# A Helical Minibinder at the Surface of FliS

## The starting interface

The starting design was a 76-residue minibinder modelled against a largely helical surface of the flagellar export chaperone FliS from Sphingomonas. All structures, gains and losses described here are computational estimates, not measurements.

Target sequence: MFRARGYGGAGASARYRDIDVASRVEGATPHGLVAILFDELLKALEMLIVHQRQGDLARRNERQARALSILHGLEASLDFDRGGEIANSLSQIYREARRLIALGVRDGDVAPIEQARAMLADIAGAWTSIG

Starting design: MTEEEFEKRFDEIVEEGLKGVDPDDPDDNERAAKRIVRKGRKLLEEVEDEEARKRGRIYINLQVAKALLLHMFGPR

Co-folded model of the target and the binder:
């Protein structure tokens, strides 16, 4: 049987992260899926802050892209017809988080990014406690 | 009013607004959420500092989302 090219090196590293996330998502309830997304988002923001402080702009940009992708998924999953005011409130929080991340990256300033992380951690905590 | 005073008073609005609200009745929860947001936005008009008002709008959204999630789905 053929061995797939790219199972080692940088490709393997990216594949391992994808595999880890996929295994956590497989079989998850809808509540559990959202919890996984929050966990991955908070990890991406933490690493974004670390890379910003180290001046590793390439890795920082990768973490920013990851965080924005997760935020987009969380926002796109909102059910405005059934979610009502809760969905509206969550949408505004996700929008503000995106604004703060962009501001911190633009200015090379971790403080807005820390603020975004704190807001999202607060929501994530409430989400976890109802599971 | 000050930002700190706004936040304290809004927390009270949330607590009072959820009293007697049936956590299993979606219409009751929605009416309460709308009432709480409306009262918070009106209270925010008393915050003179523009930057504090911006933070206050975010505070309203954050506290409403948290409180309603816990009320509807949290421990009884």
């Amino acid at each position: 049987m053929f061995r797939a090219r790219g199972y080692g090196g940088a490709g393997a590293s990216a594949r391992y992260r994808d595999i880890d996330v996929a295994s956590r998502v497989e079989g998850a309830t809808p509540h559990g899926l959202v919890a996984i997304l929050f966990d991955e988002l908070l990890k991406a923001l933490e690493m974004l802050i670390v890379h910003q402080r180290q001046g590793d702009l390439a890795r920082r940009n990768e973490r920013q892209a990851r965080a924005l992708s997760i935020l987009h998924g969380l926002e796109a999953s909102l059910d405005f017809d059934r979610g009502g005011e809760i969905a509206n409130s969550l949408s505004q929080i996700y929008r503000e988080a995106r604004r703060l991340i962009a501001l911190g990256v633009r200015d090379g300033d971790v403080a807005p990014i820390e603020q975004a992380r704190a807001m999202l951690a607060d929501i994530a905590g409430a989400w976890t406690s109802i599971g | 009013m000050t930002e700190e005073e706004f936040e304290k008073r809004f927390d009270e609005i949330v607590e009072e607004g959820l009293k007697g609200v049936d956590p299993d009745d979606p219409d009751d929860n929605e009416r309460a959420a709308k009432r709480i947001v409306r009262k918070g936005r009106k209270l925010l008009e008393e915050v003179e500092d523009e930057e504090a008002r911006k933070r206050g709008r975010i505070y309203i959204n954050l506290q409403v989302a948290k409180a309603l999630l816990l009320h509807m789905f949290g421990p009884r």

The binder's third helix supplied most of the interface. Its Leu62, Ala65, Leu68, Leu69, Met72 and Phe73 covered a hydrophobic surface formed by target Ile86, Leu90, Ile123, Trp127 and Ile130. Alongside, binder Ile58 met target Glu96, Asn61 lay against target Ser89, Gln92 and Ile93, and Lys66 formed a salt bridge with target Asp122. From the second helix, binder Glu30, Ala33 and Val37 gathered around target Glu85.

Each candidate was derived from, and compared with, the best design so far, termed the parent sequence. Mutations always refer to the binder.

## Target Asp122 and the hydrophobic surface

Glu30Arg/Lys66Asp/Pro75Thr was predicted to impair binding. In the parent sequence, Glu30 hydrogen-bonded to the backbone of target Glu85, Lys66 paired with target Asp122, and Pro75 grazed target Ser129. The candidate could not be placed reliably. Repulsion between the new aspartate and target Asp122 was a plausible cause, though the other mutations may have contributed.

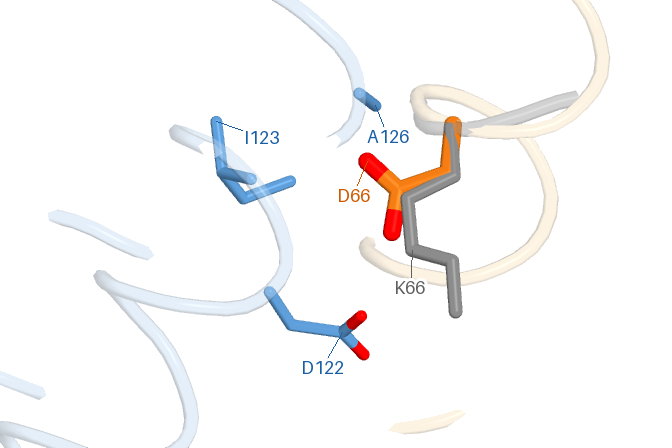
Lys66Asp laid onto the parent pose near target Asp122, Ile123 and Ala126, with the old side chain gray, the new one orange and target residues blue. Only one of the repeated predictions is pictured each time, with dashes for its possible hydrogen bonds; the text counts only contacts that most of the models share.

Leu62Lys/Leu68Phe/Leu69Phe gave a predicted gain and became the parent sequence. Lys62 kept the leucine's contact with target Ile123, reached target Met119 and formed a salt bridge with target Asp122. Lysine suits such a boundary because its hydrocarbon stem can pack while its tip pairs with an acid. Phe68 stayed on target Ile86, while Phe69 retained target Trp127 and exchanged Ile130 for Leu90. Elsewhere, binder Asn61 gained a hydrogen bond to target Ser89, and Ala33 and Lys34 met target Ile86 and Glu85, respectively.

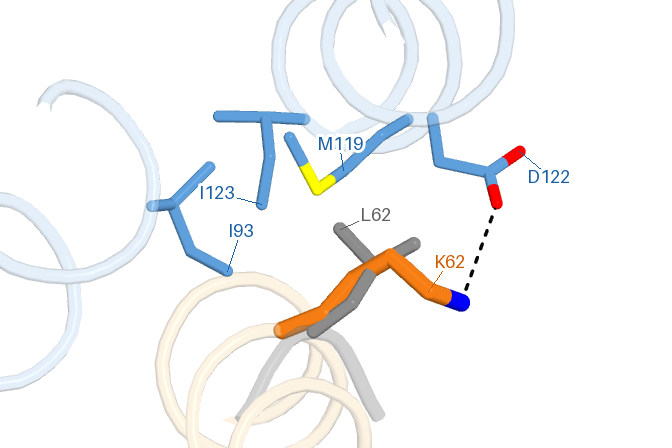
Leu62Lys with target Ile93, Met119, Asp122 and Ile123.

## The second helix and the edge near target Ile130

Pro26Phe/Asp27Phe was computed to be unfavorable. Neither position held a lasting contact with the target before or after mutation, so the contacts did not explain the loss. Proline and aspartate often favor the start of a helix, a role that phenylalanines may have filled poorly.

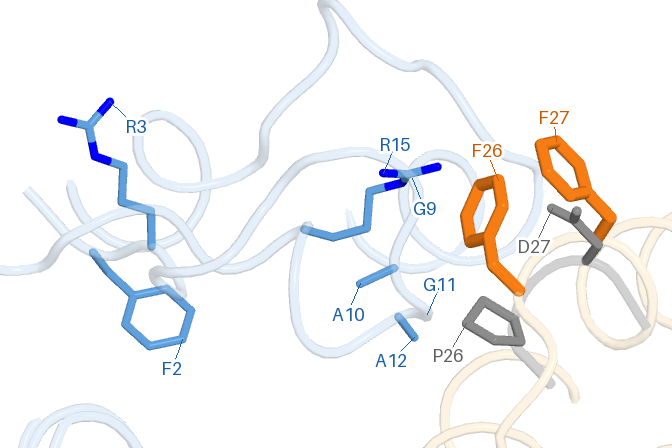
Pro26Phe/Asp27Phe with target residues including Phe2, Arg3 and Arg15.

A large predicted loss followed from Lys34Asp/Phe73Leu. Lys34 had rested on target Glu85 and Phe73 on target Ile130, whereas the candidate had no dependable binding geometry. An acid beside the target glutamate could have been repulsive, and leucine may have covered the isoleucine less well.

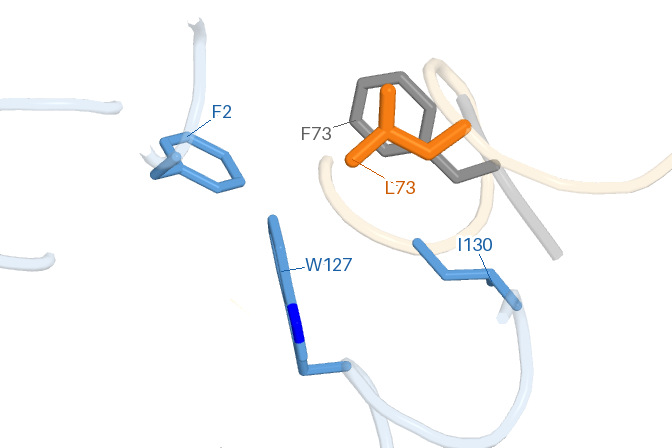
Phe73Leu with target Phe2, Trp127 and Ile130.

Asp27Met/Phe73Val was expected to reduce affinity. Position 27 still had no stable partner, and Val73 preserved the contact with target Ile130. Valine's smaller surface and lower helix propensity might have mattered, as might the removal of binder Asp27.

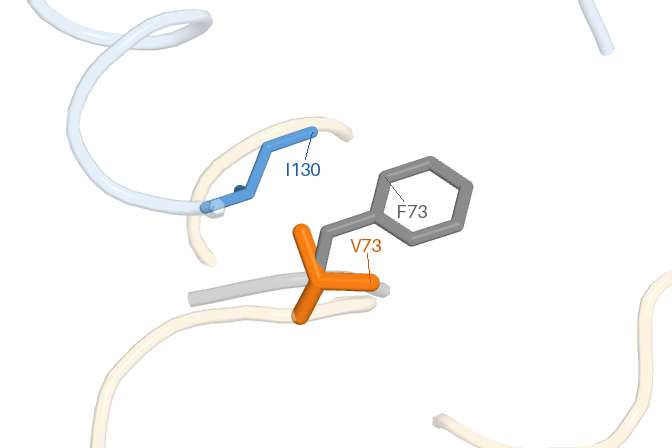
Phe73Val beside target Ile130.

## The third helix and its flanks

The double reversion Lys62Leu/Phe69Leu was predicted to impair binding. Leu62 contacted target Ile93 and Ile123 but gave up Met119 and the salt bridge to Asp122. Leu69 kept target Trp127 and lost Leu90. Because binder Phe68 remained, the comparison supported the value of Lys62 and Phe69 as a pair, without dividing the credit between them.

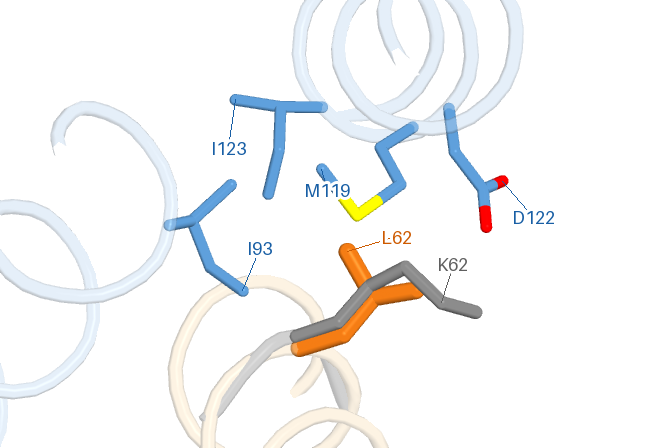
Lys62Leu with target Ile93, Met119, Asp122 and Ile123.

Asp27Phe/Val37Gln/Gly74Tyr was computed to be strongly unfavorable, and its placement was uncertain. Asp27 had made no persistent contact, Val37 had leaned on target Glu85, and Gly74 had only brushed target Ile130. Glutamine may have disturbed the compact fit of the valine, or tyrosine may have restricted a loop that relied on glycine's flexibility.

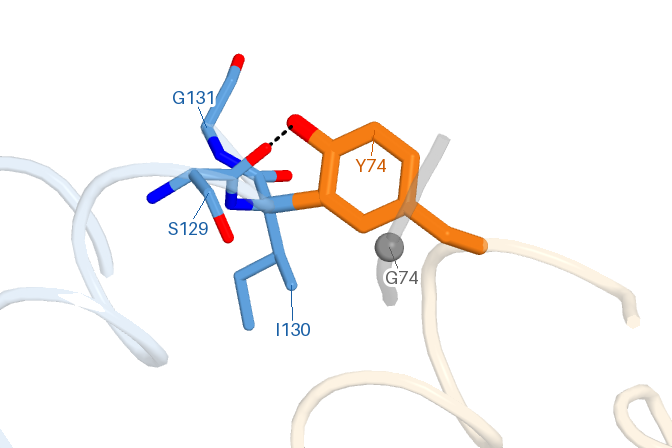
Gly74Tyr with target Ser129, Ile130 and Gly131.

For Pro26Ala/Val64Thr, the result was a predicted loss. Position 26 remained without a regular target contact. Val64 had sat against target Ser89, which threonine scarcely reached. The added hydroxyl thus brought no evident hydrogen bond to offset the looser packing, although losing the proline could also have been costly.

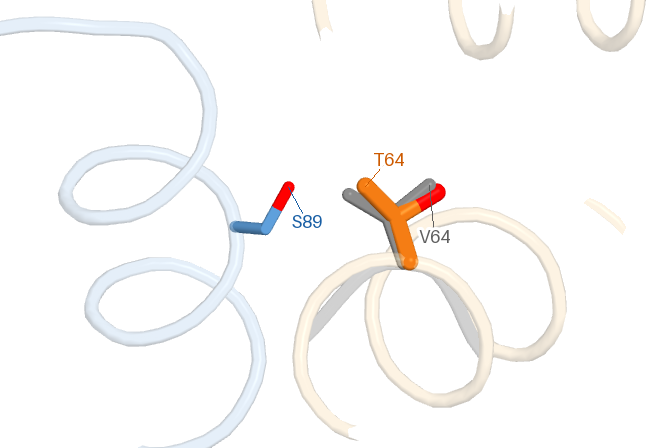
Val64Thr beside target Ser89.

Lys66His/Phe68Ile was expected to reduce affinity sharply. In the parent sequence, Lys66 lay across target Asp122, Ile123 and Ala126, and Phe68 covered target Ile86. No trustworthy complex emerged for the candidate. Histidine, shorter and mostly neutral, probably complemented the acidic site less well, while branched isoleucine may have fitted poorly in place of the ring.

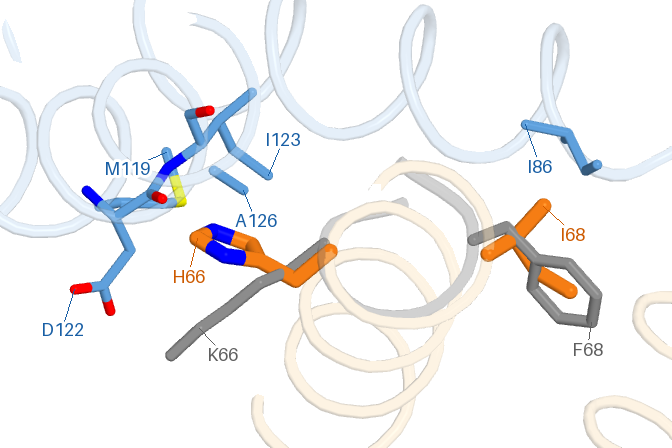
Lys66His/Phe68Ile laid onto the parent pose, with target Ile86, Met119, Asp122, Ile123 and Ala126.

## The polar borders

Lys54Arg/Asn61His was predicted to improve binding, and both mutations were carried forward. Lys54 had lacked a stable partner, whereas Arg54 formed a salt bridge with target Glu96, despite lying near the like-charged target Arg99. His61 preserved the asparagine's hydrogen bond to target Ser89 and its packing against Ser89, Gln92 and Ile93. The new ion pair was the most visible explanation, but a better fit of the histidine ring could not be excluded.

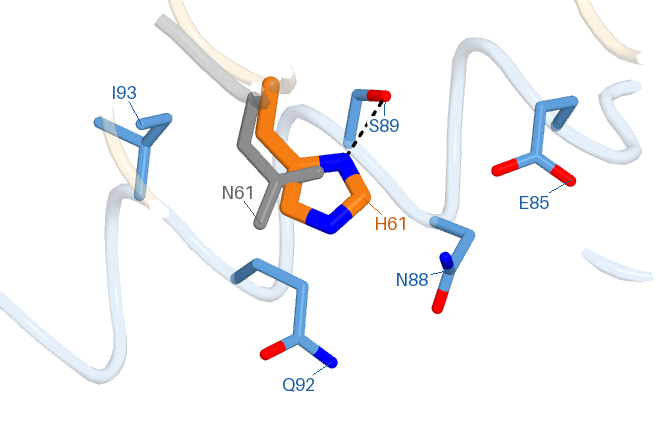
Asn61His with target residues including Ser89, Gln92 and Ile93.

Ile58Leu/Lys66Glu produced a large predicted loss and no well-defined complex. Ile58 had contacted target Glu96, and Lys66 had formed a salt bridge with target Asp122. As with the earlier aspartate at position 66, charge reversal probably turned attraction into repulsion, though the altered branching at position 58 was not necessarily harmless.

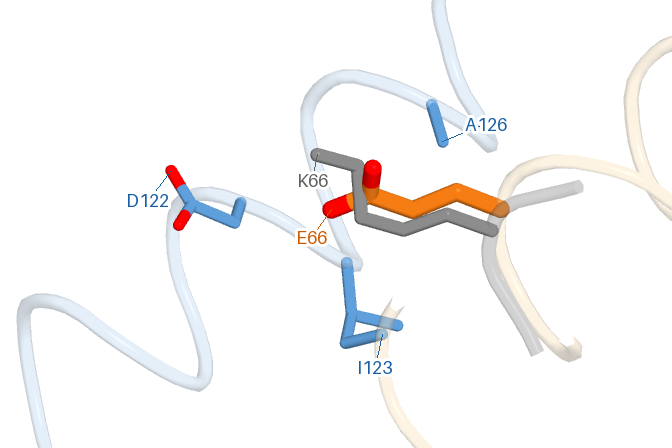
Lys66Glu with target Asp122, Ile123 and Ala126.

Glu45Lys/Leu70Lys was computed to be favorable and entered the parent sequence. Position 45 made no sustained target contact in either form. Leu70 had skimmed target Ala126, Ser129 and Ile130, while Lys70 skimmed only Ile130, and binder Lys62 lost its contact with target Met119. These changes did not account for the gain. Added positive charge may have complemented the acidic site, or lysine may have better suited an exposed edge.

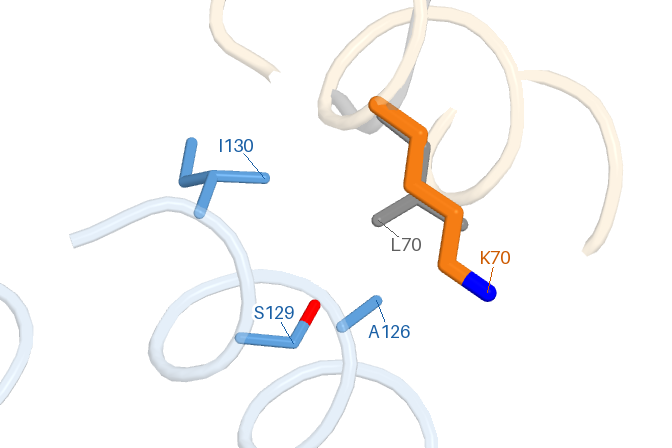
Leu70Lys with target Ala126, Ser129 and Ile130.

## Target Glu96 and the surrounding interface

Ile58Ser/His61Asn/Phe69Leu was predicted to impair binding severely. The small Ser58 made only glancing contact with target Glu96 and Met119. Asn61 kept its packing partners but lacked the hydrogen bond to target Ser89, and Leu69 retained target Trp127 while losing Leu90 and Ala126. Binder Arg54 also lost its salt bridge and lay against target Arg99. New contacts from binder Lys62 and Lys70 to target Met119 and Ala126, respectively, apparently did not compensate. Since Asn61 had made the hydrogen bond in an earlier design, its absence probably reflected the wider rearrangement.

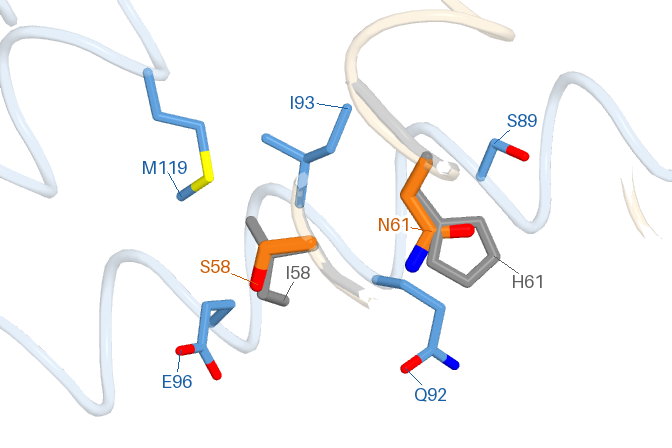
Ile58Ser/His61Asn, with the old binder laid onto the new pose, near target Ser89, Gln92, Ile93, Glu96 and Met119.

With Val37His/Arg54Asn/Ile58Trp, affinity was expected to fall steeply, and the binding mode was unresolved. Asparagine removed the charge that had paired with target Glu96. Histidine and tryptophan put rings where compact Val37 and Ile58 had met target Glu85 and Glu96, respectively, and may have crowded those sites.

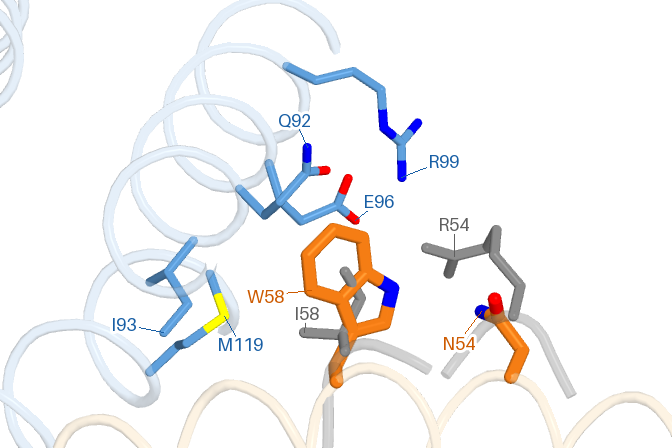
Arg54Asn/Ile58Trp with target residues including Ile93, Glu96 and Arg99.

Ile58Asn/Lys62Trp/Lys66Met was computed to be highly unfavorable. Both lysines had formed salt bridges with target Asp122, which neither neutral replacement could reproduce, and asparagine offered less hydrophobic surface against the stem of target Glu96. Without a reliable model of the complex, these explanations remained inferences.

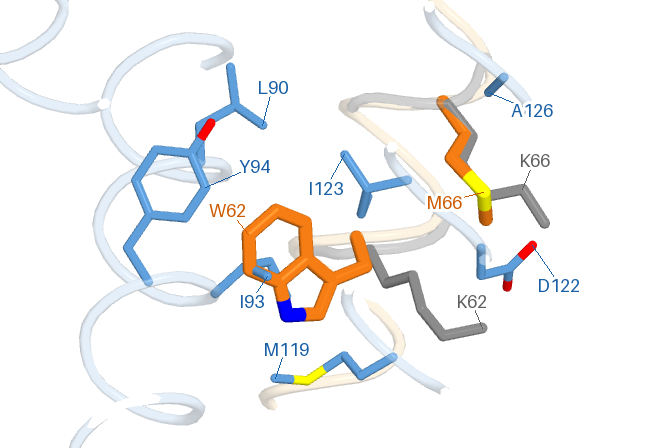
Lys62Trp/Lys66Met laid onto the parent pose, with target residues including Met119, Asp122, Ile123 and Ala126.

Glu30Tyr/Ile58Arg led to a large predicted loss and could not be positioned with confidence. Glu30 had nestled against target Gly84 and Glu85, hydrogen-bonding to the latter's backbone, an arrangement tyrosine may have disrupted. Arginine at position 58 might seem a natural partner for target Glu96, but it removed the isoleucine packed there and could have concentrated positive charge near binder Arg54 and target Arg99.

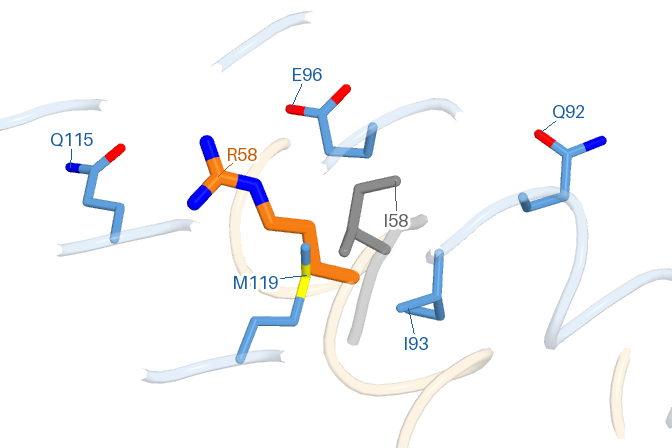
Ile58Arg with target residues including Gln92, Glu96 and Met119.

## The interface as a whole

The best design carried Glu45Lys/Lys54Arg/Asn61His/Leu62Lys/Leu68Phe/Leu69Phe/Leu70Lys. It represented a large predicted gain over the start, and its interface was modelled with confidence.

Final design: MTEEEFEKRFDEIVEEGLKGVDPDDPDDNERAAKRIVRKGRKLLKEVEDEEARRRGRIYIHKQVAKAFFKHMFGPR

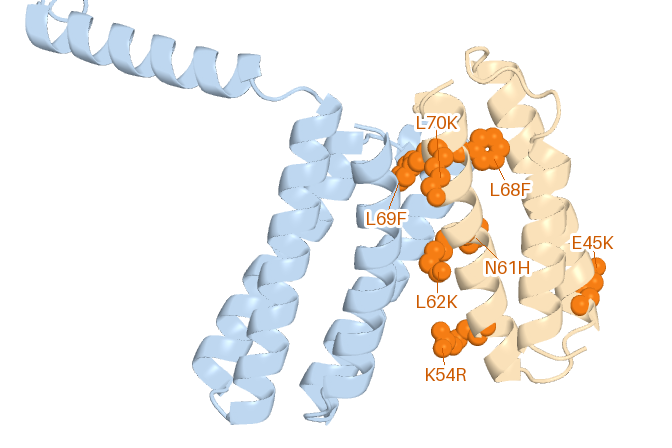
The final complex, with the target pale blue, the binder pale orange and side chains that differ from the start as orange spheres.

The predictions favored a helix with a hydrophobic center and positively charged borders. In the center, small Ala65 met target Leu90, Phe68 covered target Ile86, Phe69 spanned target Leu90, Ala126 and Trp127, and Phe73 rested on target Ile130. At the borders, Lys62 and Lys66 paired with target Asp122, Arg54 paired with target Glu96 beside the branched, hydrophobic Ile58, and polar His61 hydrogen-bonded to target Ser89. The second helix enclosed target Glu85 with the hydrogen-bonding Glu30, compact Ala33 and Val37, and Lys34.

The predictions disfavored acids at binder positions 34 and 66, removal of the lysines facing target Asp122, smaller side chains at the aromatic positions, and every tested replacement of Ile58. Changes to binder Pro26 and Asp27 also accompanied losses despite lacking stable target contacts. Because all mutations were made in combination, these preferences are better supported as a pattern than as rules for single residues.